Biochemist: The target is human retinol-binding protein 1: MPVDFTGYWKMLVNENFEEYLRALDVNVALRKIANLLKPDKEIVQDGDHMIIRTLSTFRNYIMDFQVGKEFEEDLTGIDDRKCMTTVSWDGDKLQCVQKGEKEGRGWTQWIEGDELHLEMRVEGVVCKQVFKKVQ

The starting design is an antibody Fv: VH: EVQLVESGGGLVQPGGSLKLSCAASGFTISKYVMNWVRQAPGKGLEWVARIDDEDSGSDTYYADSVKDRFTISRDDSKNTAYLQMNNLKTEDTAVYYCARDLFSPDDDINYWGQGTLVTVSS VL: QTVVTQEPSLTVSPGGTVTLTCGSSTGAVGDGALVNWVQQKPGQAPRGLIGSLNKRYSGTPARFSGSLLGGKAALTLSGVQPEDEAEYYCLLGYGRNSVFGGGTKLTVL

Predicted starting complex, target first:
């Protein structure tokens, strides 16, 4: 287990999120709302079992998965798609592939000091987010 | 005062084409999402197409029933949105409304035009 | 294809309370779904009542409220007036799609 993501994380940086959502065909009204949010991340990691909670005053999105095991991800409330999603380790980073209608959809998550870094991708569009650990 | 006025409806044979116009006054059309919604005689509302505002990229979206036959567009110099309708079918017979922003929470009023009738008949 | 389902008709007495529902064939209408409610009286163009699930447009009486109920969008009219007799449509926004329900004819007796 190279790294432990467990913690509560507050957003510092959210770059290009609206273009990421546009590439997912998210309705412009939703994109404008989402782009104003500063969601927190709450992560519980127990071996290869991981729960990632994305928390905001508007909506919550929860991923609950086993690393290395493909699962059906229901993205209702994001872009209303379903994906066959696999999260795996790539060294100290989590690498996610979200197979479905949109090409190149996935994300990479890693830690640098007390910062959580998340890079989300779809069809060549990249969104970069950075979170700070509470305390 | 905000107004939306549709025009260009009429009688057309199956397989024909029409271009509808939605002339806007009282606001700059490129600042808003614009929609076409239709209503067949005695039936409910059906969303047809939308064009996003310019700042959001002017993306276009279509109902499956009209995809590849209808094209929504906007001419900012005329403050007018359009619906080009090709390969018309009898099931396209409806009153066509244009509407500004169907979902935005920031608008005080959800504006609709009066509608223009399209009849597709042999 | 997404189907949005509403009660075909409902009846309510003046002063009463009625709730209209709007369900999606793709699953529950959850937080973050775009929901719009539209009123149409006979011979008139439609009129927006509520956007973003629960936000009344200017001019929408306070007796109209939007919410989620049991996995559906809901429009509640409390203290119904005779002028509320109309057809009511919900519009659901999903990713790239927008889908109207079939409409509910509300009769005020």
């Amino acid at each position: 287990m190279p790294v432990d993501f467990t913690g509560y994380w507050k957003m510092l940086v959210n770059e290009n999120f609206e273009e990421y959502l546009r590439a997912l065909d998210v309705n412009v009204a939703l994109r404008k709302i989402a782009n104003l949010l500063k969601p927190d991340k709450e992560i519980v990691q127990d071996g290869d079992h991981m729960i990632i909670r994305t928390l905001s005053t508007f909506r919550n999105y929860i991923m609950d998965f086993q690393v290395g095991k493909e699962f059906e991800e229901d993205l209702t409330g994001i872009d209303d798609r379903k994906c066959m999603t696999t999260v795996s380790w790539d060294g100290d980073k989590l690498q996610c592939v979200q197979k479905g209608e949109k090409e190149g959809r996935g994300w990479t998550q890693w830690i640098e000091g007390d910062e959580l870094h998340l890079e989300m991708r779809v069809e060549g569009v990249v969104c970069k987010q950075v979170f700070k650990k509470v305390q | 005062e905000v107004q939306l006025v549709e025009s260009g409806g009429g009688l057309v044979q199956p397989g024909g084409s029409l271009k509808l116009s939605c002339a806007a006054s009282g606001f700059t059309i490129s600042k808003y999402v614009m929609n076409w919604v239709r209503q067949a005689p005695g039936k409910g509302l059906e969303w047809v197409a939308r064009i996003d505002d310019e700042d959001s990229g002017s993306d276009t979206y279509y109902a499956d029933s009209v995809k590849d036959r209808f094209t929504i567009s906007r001419d900012d110099s005329k403050n007018t949105a359009y619906l080009q309708m090709n390969n018309l079918k009898t099931e396209d017979t409806a009153v066509y409304y244009c509407a500004r922003d169907l979902f935005s929470p920031d608008d005080d009023i959800n504006y609709w035009g009066q509608g223009t009738l399209v009849t597709v008949s042999s | 294809q997404t189907v949005v389902t509403q009660e075909p008709s409902l009846t309510v007495s003046p002063g009463g309370t009625v709730t209209l529902t709007c369900g999606s064939s793709t699953g529950a209408v959850g937080d973050g779904a775009l929901v719009n409610w539209v009123q149409q009286k006979p011979g008139q163009a439609p009129r927006g009542l509520i956007g973003s699930l629960n936000k009344r447009y200017s001019g929408t009486p306070a007796r109209f409220s939007g919410s989620l109920l049991g996995g559906k969008a809901a429009l509640t009219l409390s203290g119904v007036q005779p002028e509320d007799e109309a057809e009511y449509y919900c519009l659901l926004g999903y990713g790239r799609n927008s889908v109207f329900g079939g409409g509910t004819k509300l009769t005020v007796l």

How does it sit?

Structural biologist: The complexes are modelled, and every binding outcome is a prediction, not a measurement. Numbering is sequential along each chain; binder residues carry VH or VL, and the rest are the target's.

The Fv covers a helical patch and neighbouring loops. VH Asp52 and VH Asp59 form salt bridges with Arg31 and Arg22, respectively, and VL Leu34 rests against Asn27, Ala29 and Leu30. In CDR-L3, the backbone of VL Gly95 hydrogen-bonds to Asn27 and Asp80, while VL Arg96 reaches Asp25 and Glu101.

Biochemist: Is VL Gly95→Trp likely to harm binding?

Structural biologist: Yes, it is predicted to be harmful. The mutant cannot be placed reliably, so its contacts are unknown. Glycine's close backbone approach may leave little room for an indole. The start remains the working design.

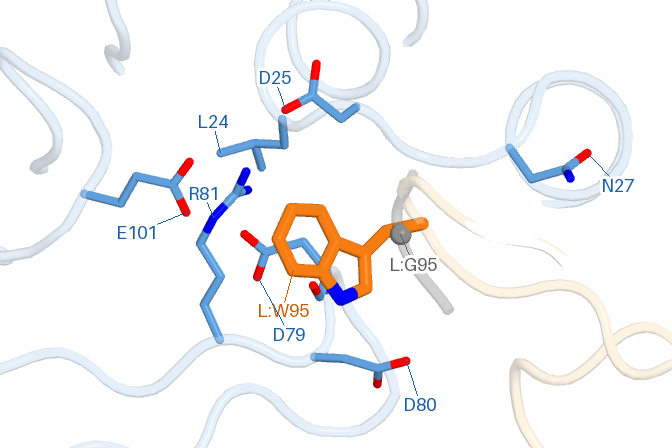
VL Gly95→Trp near Asn27, Asp79 and Asp80, with the old residue gray, the new orange and the target's blue. The close-ups each come from a single predicted structure, whose polar contacts are dashed; the text goes by what most predictions agree on, which may be fewer bonds.

Biochemist: Would VL Asp31→Ile be a step backward?

Structural biologist: No, the prediction is more like standing still. This CDR-L1 aspartate skims Phe58, whereas isoleucine packs against it. However, VH Tyr61 and VL Arg96 lose their packing on Asp25, perhaps cancelling the gain. It is not kept.

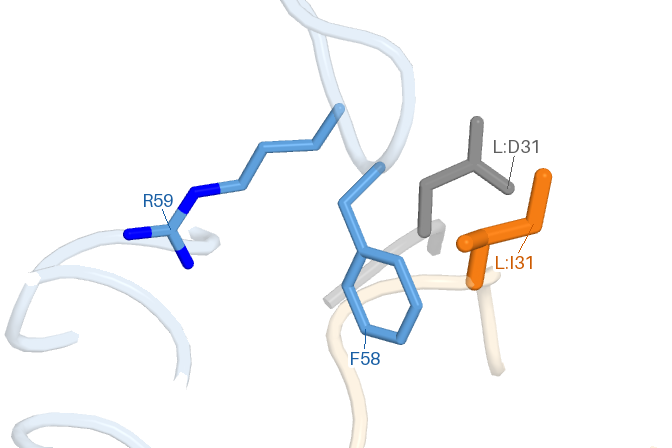
VL Asp31→Ile beside target Phe58 and Arg59.

Biochemist: I only have budget for mutants that improve binding. Does VH Pro105→Leu + VL Ala33→Tyr + VL Gly93→Val qualify?

Structural biologist: It qualifies; predicted binding rises sharply. None of the old residues makes a steady contact. Now VH Leu105, in CDR-H3, meets Ala29 and Ile33, VL Val93 lies against Asn27 and Leu30, and VL Tyr33 grazes Phe58. Covering the helix's hydrophobic face probably helps, though no single replacement can take the credit. All three enter the working design.

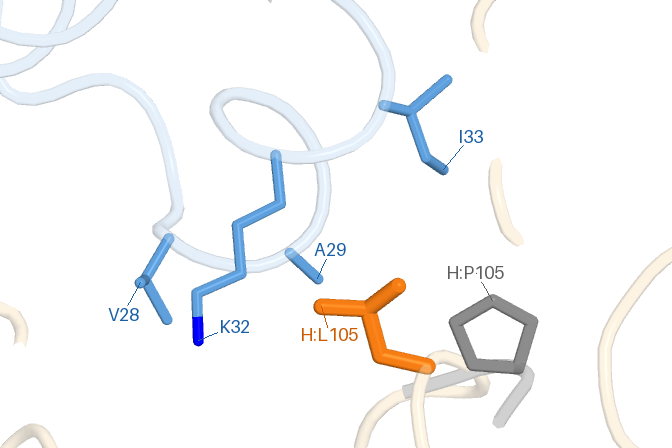
VH Pro105→Leu with target Val28, Ala29, Lys32 and Ile33.

Biochemist: Could VL Ser98→Glu weaken the interaction?

Structural biologist: Unlikely; it is expected to strengthen it. Serine in this CDR-L3 position hardly reaches Asn27. The longer glutamate hydrogen-bonds to it, plausibly outweighing the lost contact between VH Leu105 and Ala29. It is carried forward.

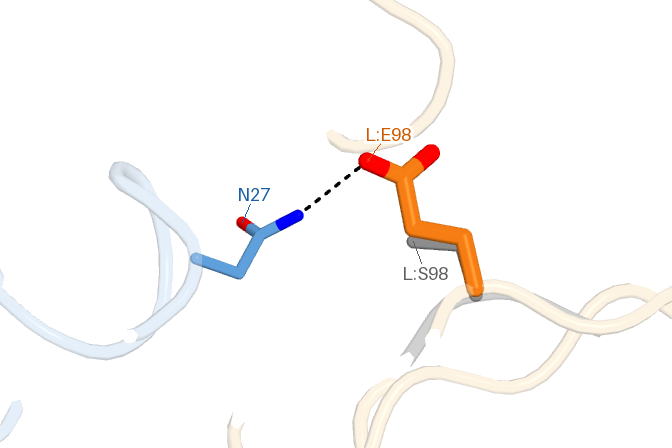
VL Ser98→Glu beside target Asn27.

Biochemist: Is VL Arg96→His likely to be harmful?

Structural biologist: No, it is predicted to be neutral. Arginine lies along Asp25, Asp79 and Arg81, hydrogen-bonding to Asp79 and Asp80. Histidine engages Asp25 and Val26 in a shifted pose that loses the Arg31 salt bridge. Relief of repulsion from Arg81 may offset the losses. Arginine stays.

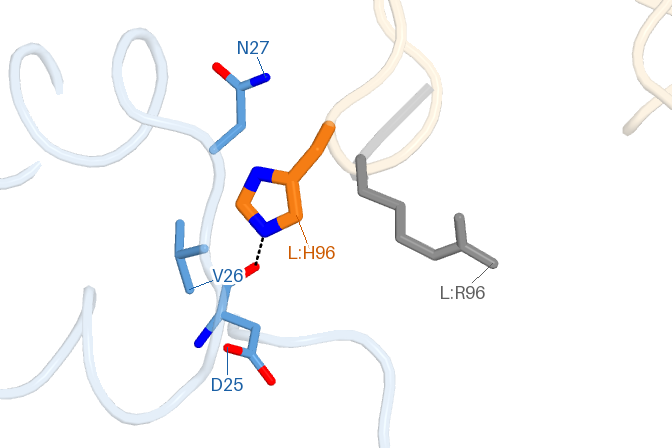
VL Arg96→His near target Asp25, Val26 and Asn27, with the old binder laid onto the new pose.

Biochemist: Would VH Asp53→Gln set the binder back?

Structural biologist: No, computed binding hardly moves. Either residue in this CDR-H2 position only brushes Val28 and Lys32. Hydrogen bonds appear elsewhere, but VH Leu105 leaves Ile33, apparently an even trade. The working design is unchanged.

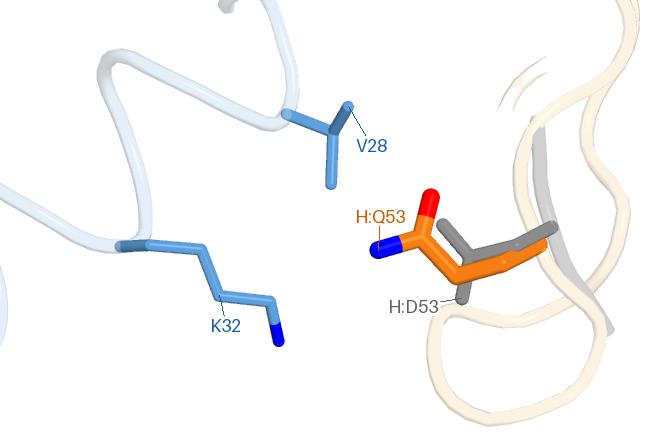
VH Asp53→Gln beside target Val28 and Lys32.

Biochemist: Does VL Gly95→Leu earn a place in my budget?

Structural biologist: It doesn't; predicted binding goes down. Leucine keeps the backbone bond to Asn27 and adds packing against Asp79 and Asp80, but neighbouring VL Arg96 loses its bond to the Asp79 backbone. A greasy side chain probably suits this acidic loop poorly. Glycine stays.

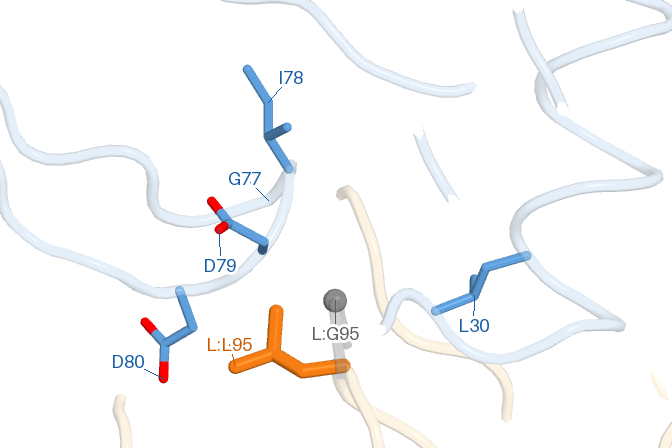
VL Gly95→Leu with target Leu30, Asp79 and Asp80.

Biochemist: Could VL Asp31→Leu + VL Arg96→Ile weaken the interaction?

Structural biologist: Yes, it is expected to weaken it greatly. The Fv adopts a different pose. VL Asp31's packing on Phe58 and VL Arg96's network around Asp79 give way to glancing contacts. Losing that polar network may matter, but the two effects cannot be separated. Neither replacement is kept.

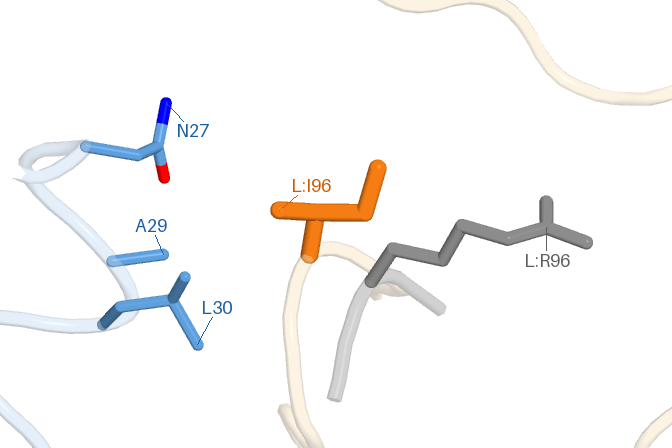
VL Arg96→Ile near target Asn27, Ala29 and Leu30, with the old binder laid onto the new pose.

Biochemist: Is VH Asp53→Trp likely to hurt binding?

Structural biologist: Yes, the predicted harm is large. Tryptophan presses against Val28 and Lys32, which aspartate only skirts, yet VL Glu98 loses its bond to Asn27. The bulky ring may disturb the fit across the interface. Aspartate remains.

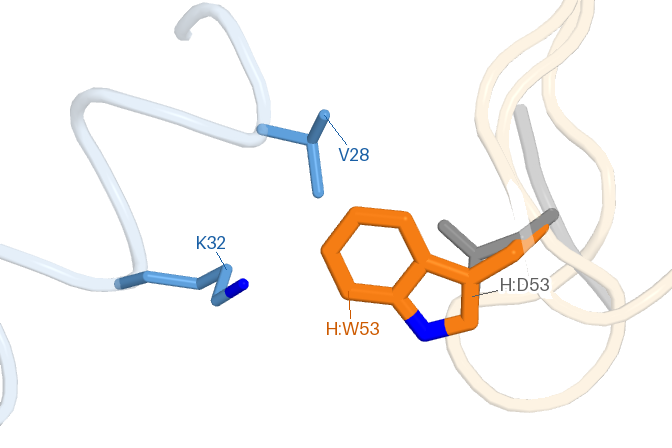
VH Asp53→Trp beside target Val28 and Lys32.

Biochemist: Would VH Asp59→Tyr + VH Leu105→Tyr + VL Arg96→Tyr be a step backward?

Structural biologist: Yes, modelled binding worsens. The pose changes, and VH Tyr59 has no lasting contact to replace the Arg22 salt bridge. VH Tyr105 trades Ile33 for Lys32, Asn35 and Leu36, while VL Tyr96 leaves the Asp79 loop for Asn27 and Leu30. The new contacts seemingly fail to repay the lost polar ones, and the mutant is set aside.

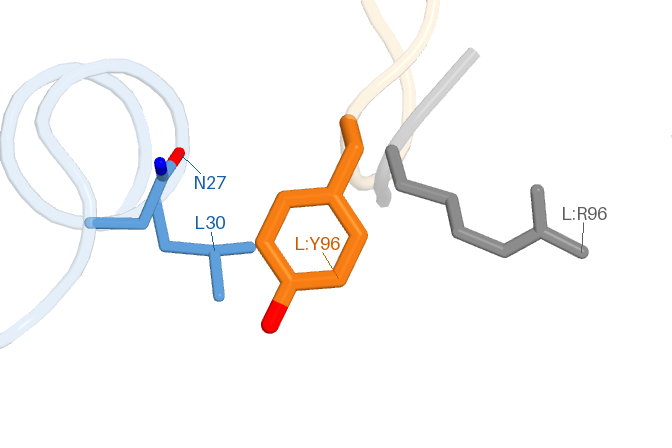
VL Arg96→Tyr near target Asn27 and Leu30, with the old binder laid onto the new pose.

Biochemist: Does VL Gly32→Phe + VL Tyr94→Ala + VL Gly95→His qualify for my budget?

Structural biologist: It doesn't; predicted binding falls. VL Phe32 swaps a backbone bond with Phe58 for packing there. VL Ala94 gives up tyrosine's contacts with Arg59, Thr76 and Gly77. VL His95 meets Asp79 and Asp80, and VL Arg96 again loses its Asp79 bond. That echoes VL Gly95→Leu and suggests crowding, though any of the three could contribute. None is kept.

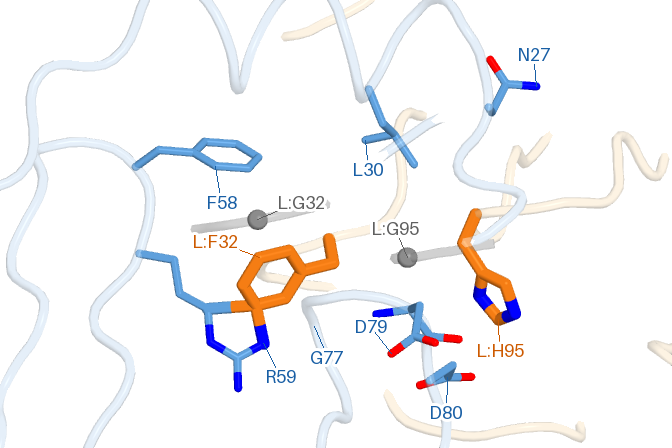
VL Gly95→His + VL Gly32→Phe with target Asn27, Phe58, Arg59, Asp79 and Asp80.

Biochemist: Could VH Ser56→Trp + VL Tyr94→Met weaken the interaction?

Structural biologist: Unlikely; the prediction is stronger binding. Where serine makes only light contact, VH Trp56 spreads over Glu18, Val28, Arg31, Lys32 and Asn35. VL Met94 loses tyrosine's bond to Arg59 and sits loosely, but the backbones of VL Gly95 and VL Arg96 gain bonds to Asp80 and Asn27, respectively. Either broader packing or a better-seated CDR-L3 could be responsible. Both replacements join the working design.

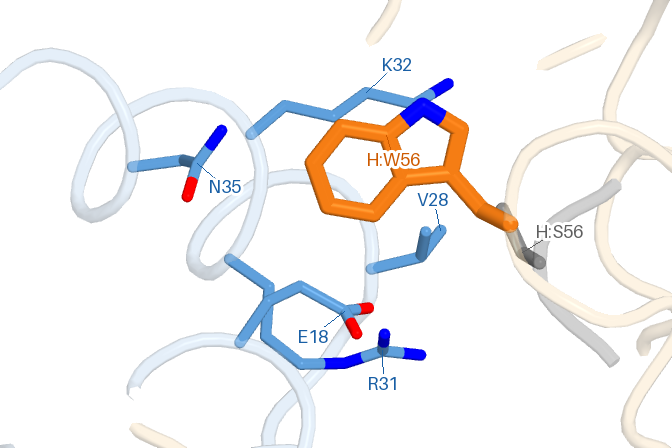
VH Ser56→Trp with target Glu18, Val28, Arg31, Lys32 and Asn35.

Biochemist: Is VH Asp101→Tyr + VL Met94→Arg likely to be harmful?

Structural biologist: Yes, it is predicted to be very harmful. Beforehand, VH Asp101 in CDR-H3 just reaches Lys32, and VL Met94 lies near Leu30 and Arg59. No dependable pose emerges, so contacts cannot explain the drop, though a more positive binder near Lys32 and Arg59 might be disfavoured. Neither is adopted.

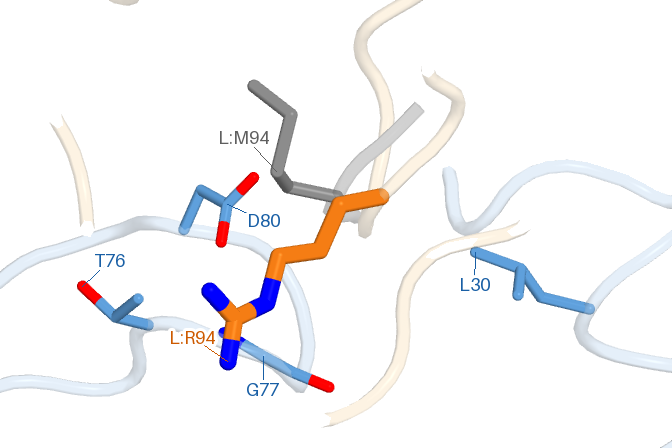
VL Met94→Arg with target Leu30, Thr76, Gly77 and Asp80.

Biochemist: Would VH Asp53→Trp + VL Tyr33→Asn be a step backward?

Structural biologist: Yes, computed binding worsens greatly. In the working design VH Asp53 now forms a salt bridge with Lys32, while VL Tyr33 grazes Phe58 and Thr76. The mutant's placement is uncertain. Tryptophan cannot make that bridge and fares badly alone, making it the likelier cause. Both old residues stay.

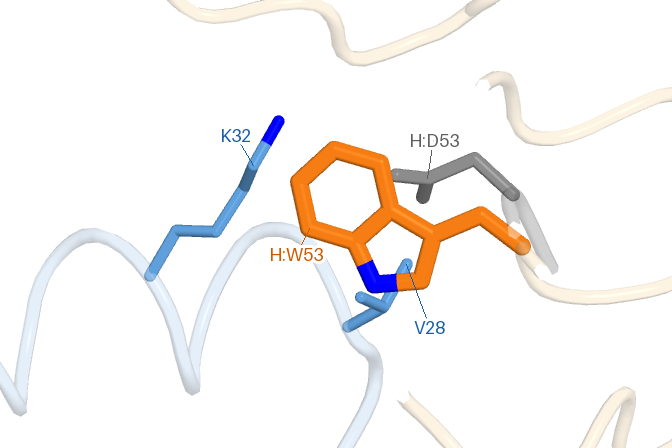
VH Asp53→Trp with target Val28 and Lys32.

Biochemist: Does VH Trp56→Ser qualify as an improvement?

Structural biologist: It doesn't; predicted binding is flat. The ring's broad packing disappears, but serine's backbone bonds to Arg31 and VL Val93 regains Leu30. Tryptophan thus seems dispensable, which points to VL Met94 as the likelier source of their joint gain. The working design keeps tryptophan.

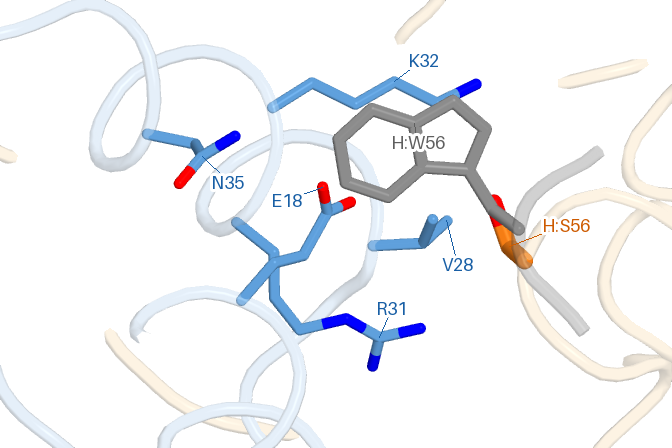
VH Trp56→Ser with target Glu18, Val28, Arg31, Lys32 and Asn35.

Biochemist: Which design ranks best overall?

Structural biologist: The one carrying VH Ser56→Trp + VH Pro105→Leu + VL Ala33→Tyr + VL Gly93→Val + VL Tyr94→Met + VL Ser98→Glu. Its interface is confidently modelled, and it is predicted to bind far better than the start: VH: EVQLVESGGGLVQPGGSLKLSCAASGFTISKYVMNWVRQAPGKGLEWVARIDDEDWGSDTYYADSVKDRFTISRDDSKNTAYLQMNNLKTEDTAVYYCARDLFSLDDDINYWGQGTLVTVSS VL: QTVVTQEPSLTVSPGGTVTLTCGSSTGAVGDGYLVNWVQQKPGQAPRGLIGSLNKRYSGTPARFSGSLLGGKAALTLSGVQPEDEAEYYCLLVMGRNEVFGGGTKLTVL

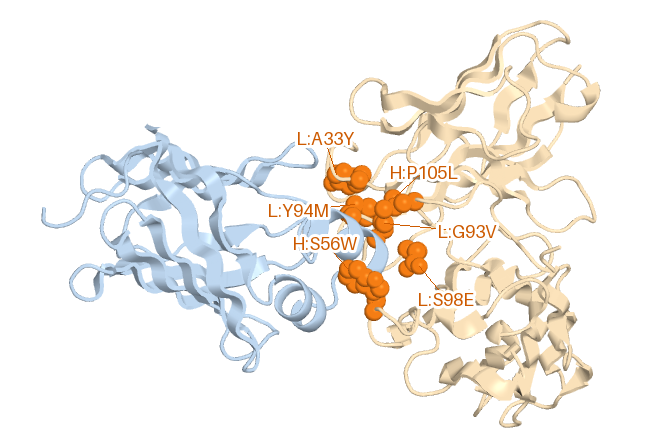
The final complex, with the target pale blue, the binder pale orange and side chains that differ from the start as orange spheres.

Biochemist: So what does this target want from a binder?

Structural biologist: The predictions favour hydrophobic side chains over Ala29, Leu30 and Ile33, supplied by VH Leu105 and VL Leu34, with VL Val93 alongside. Nearby, they favour acids facing the target's basic residues: VH Asp52 to Arg31, VH Asp53 to Lys32 and VH Asp59 to Arg22. In CDR-L3, VL Gly95 allows close backbone bonding, VL Glu98 reaches Asn27, and flexible VL Met94 appears helpful. VL Arg96 engages the Asp79 loop, though histidine does about as well.

They argue against bulk at VL 95 and tryptophan at VH 53. Mutants that include isoleucine or tyrosine at VL 96, or arginine at VL 94, also fare worse, although other replacements accompany those. Extra packing alone is a poor guide to predicted binding, especially when it costs existing hydrogen bonds.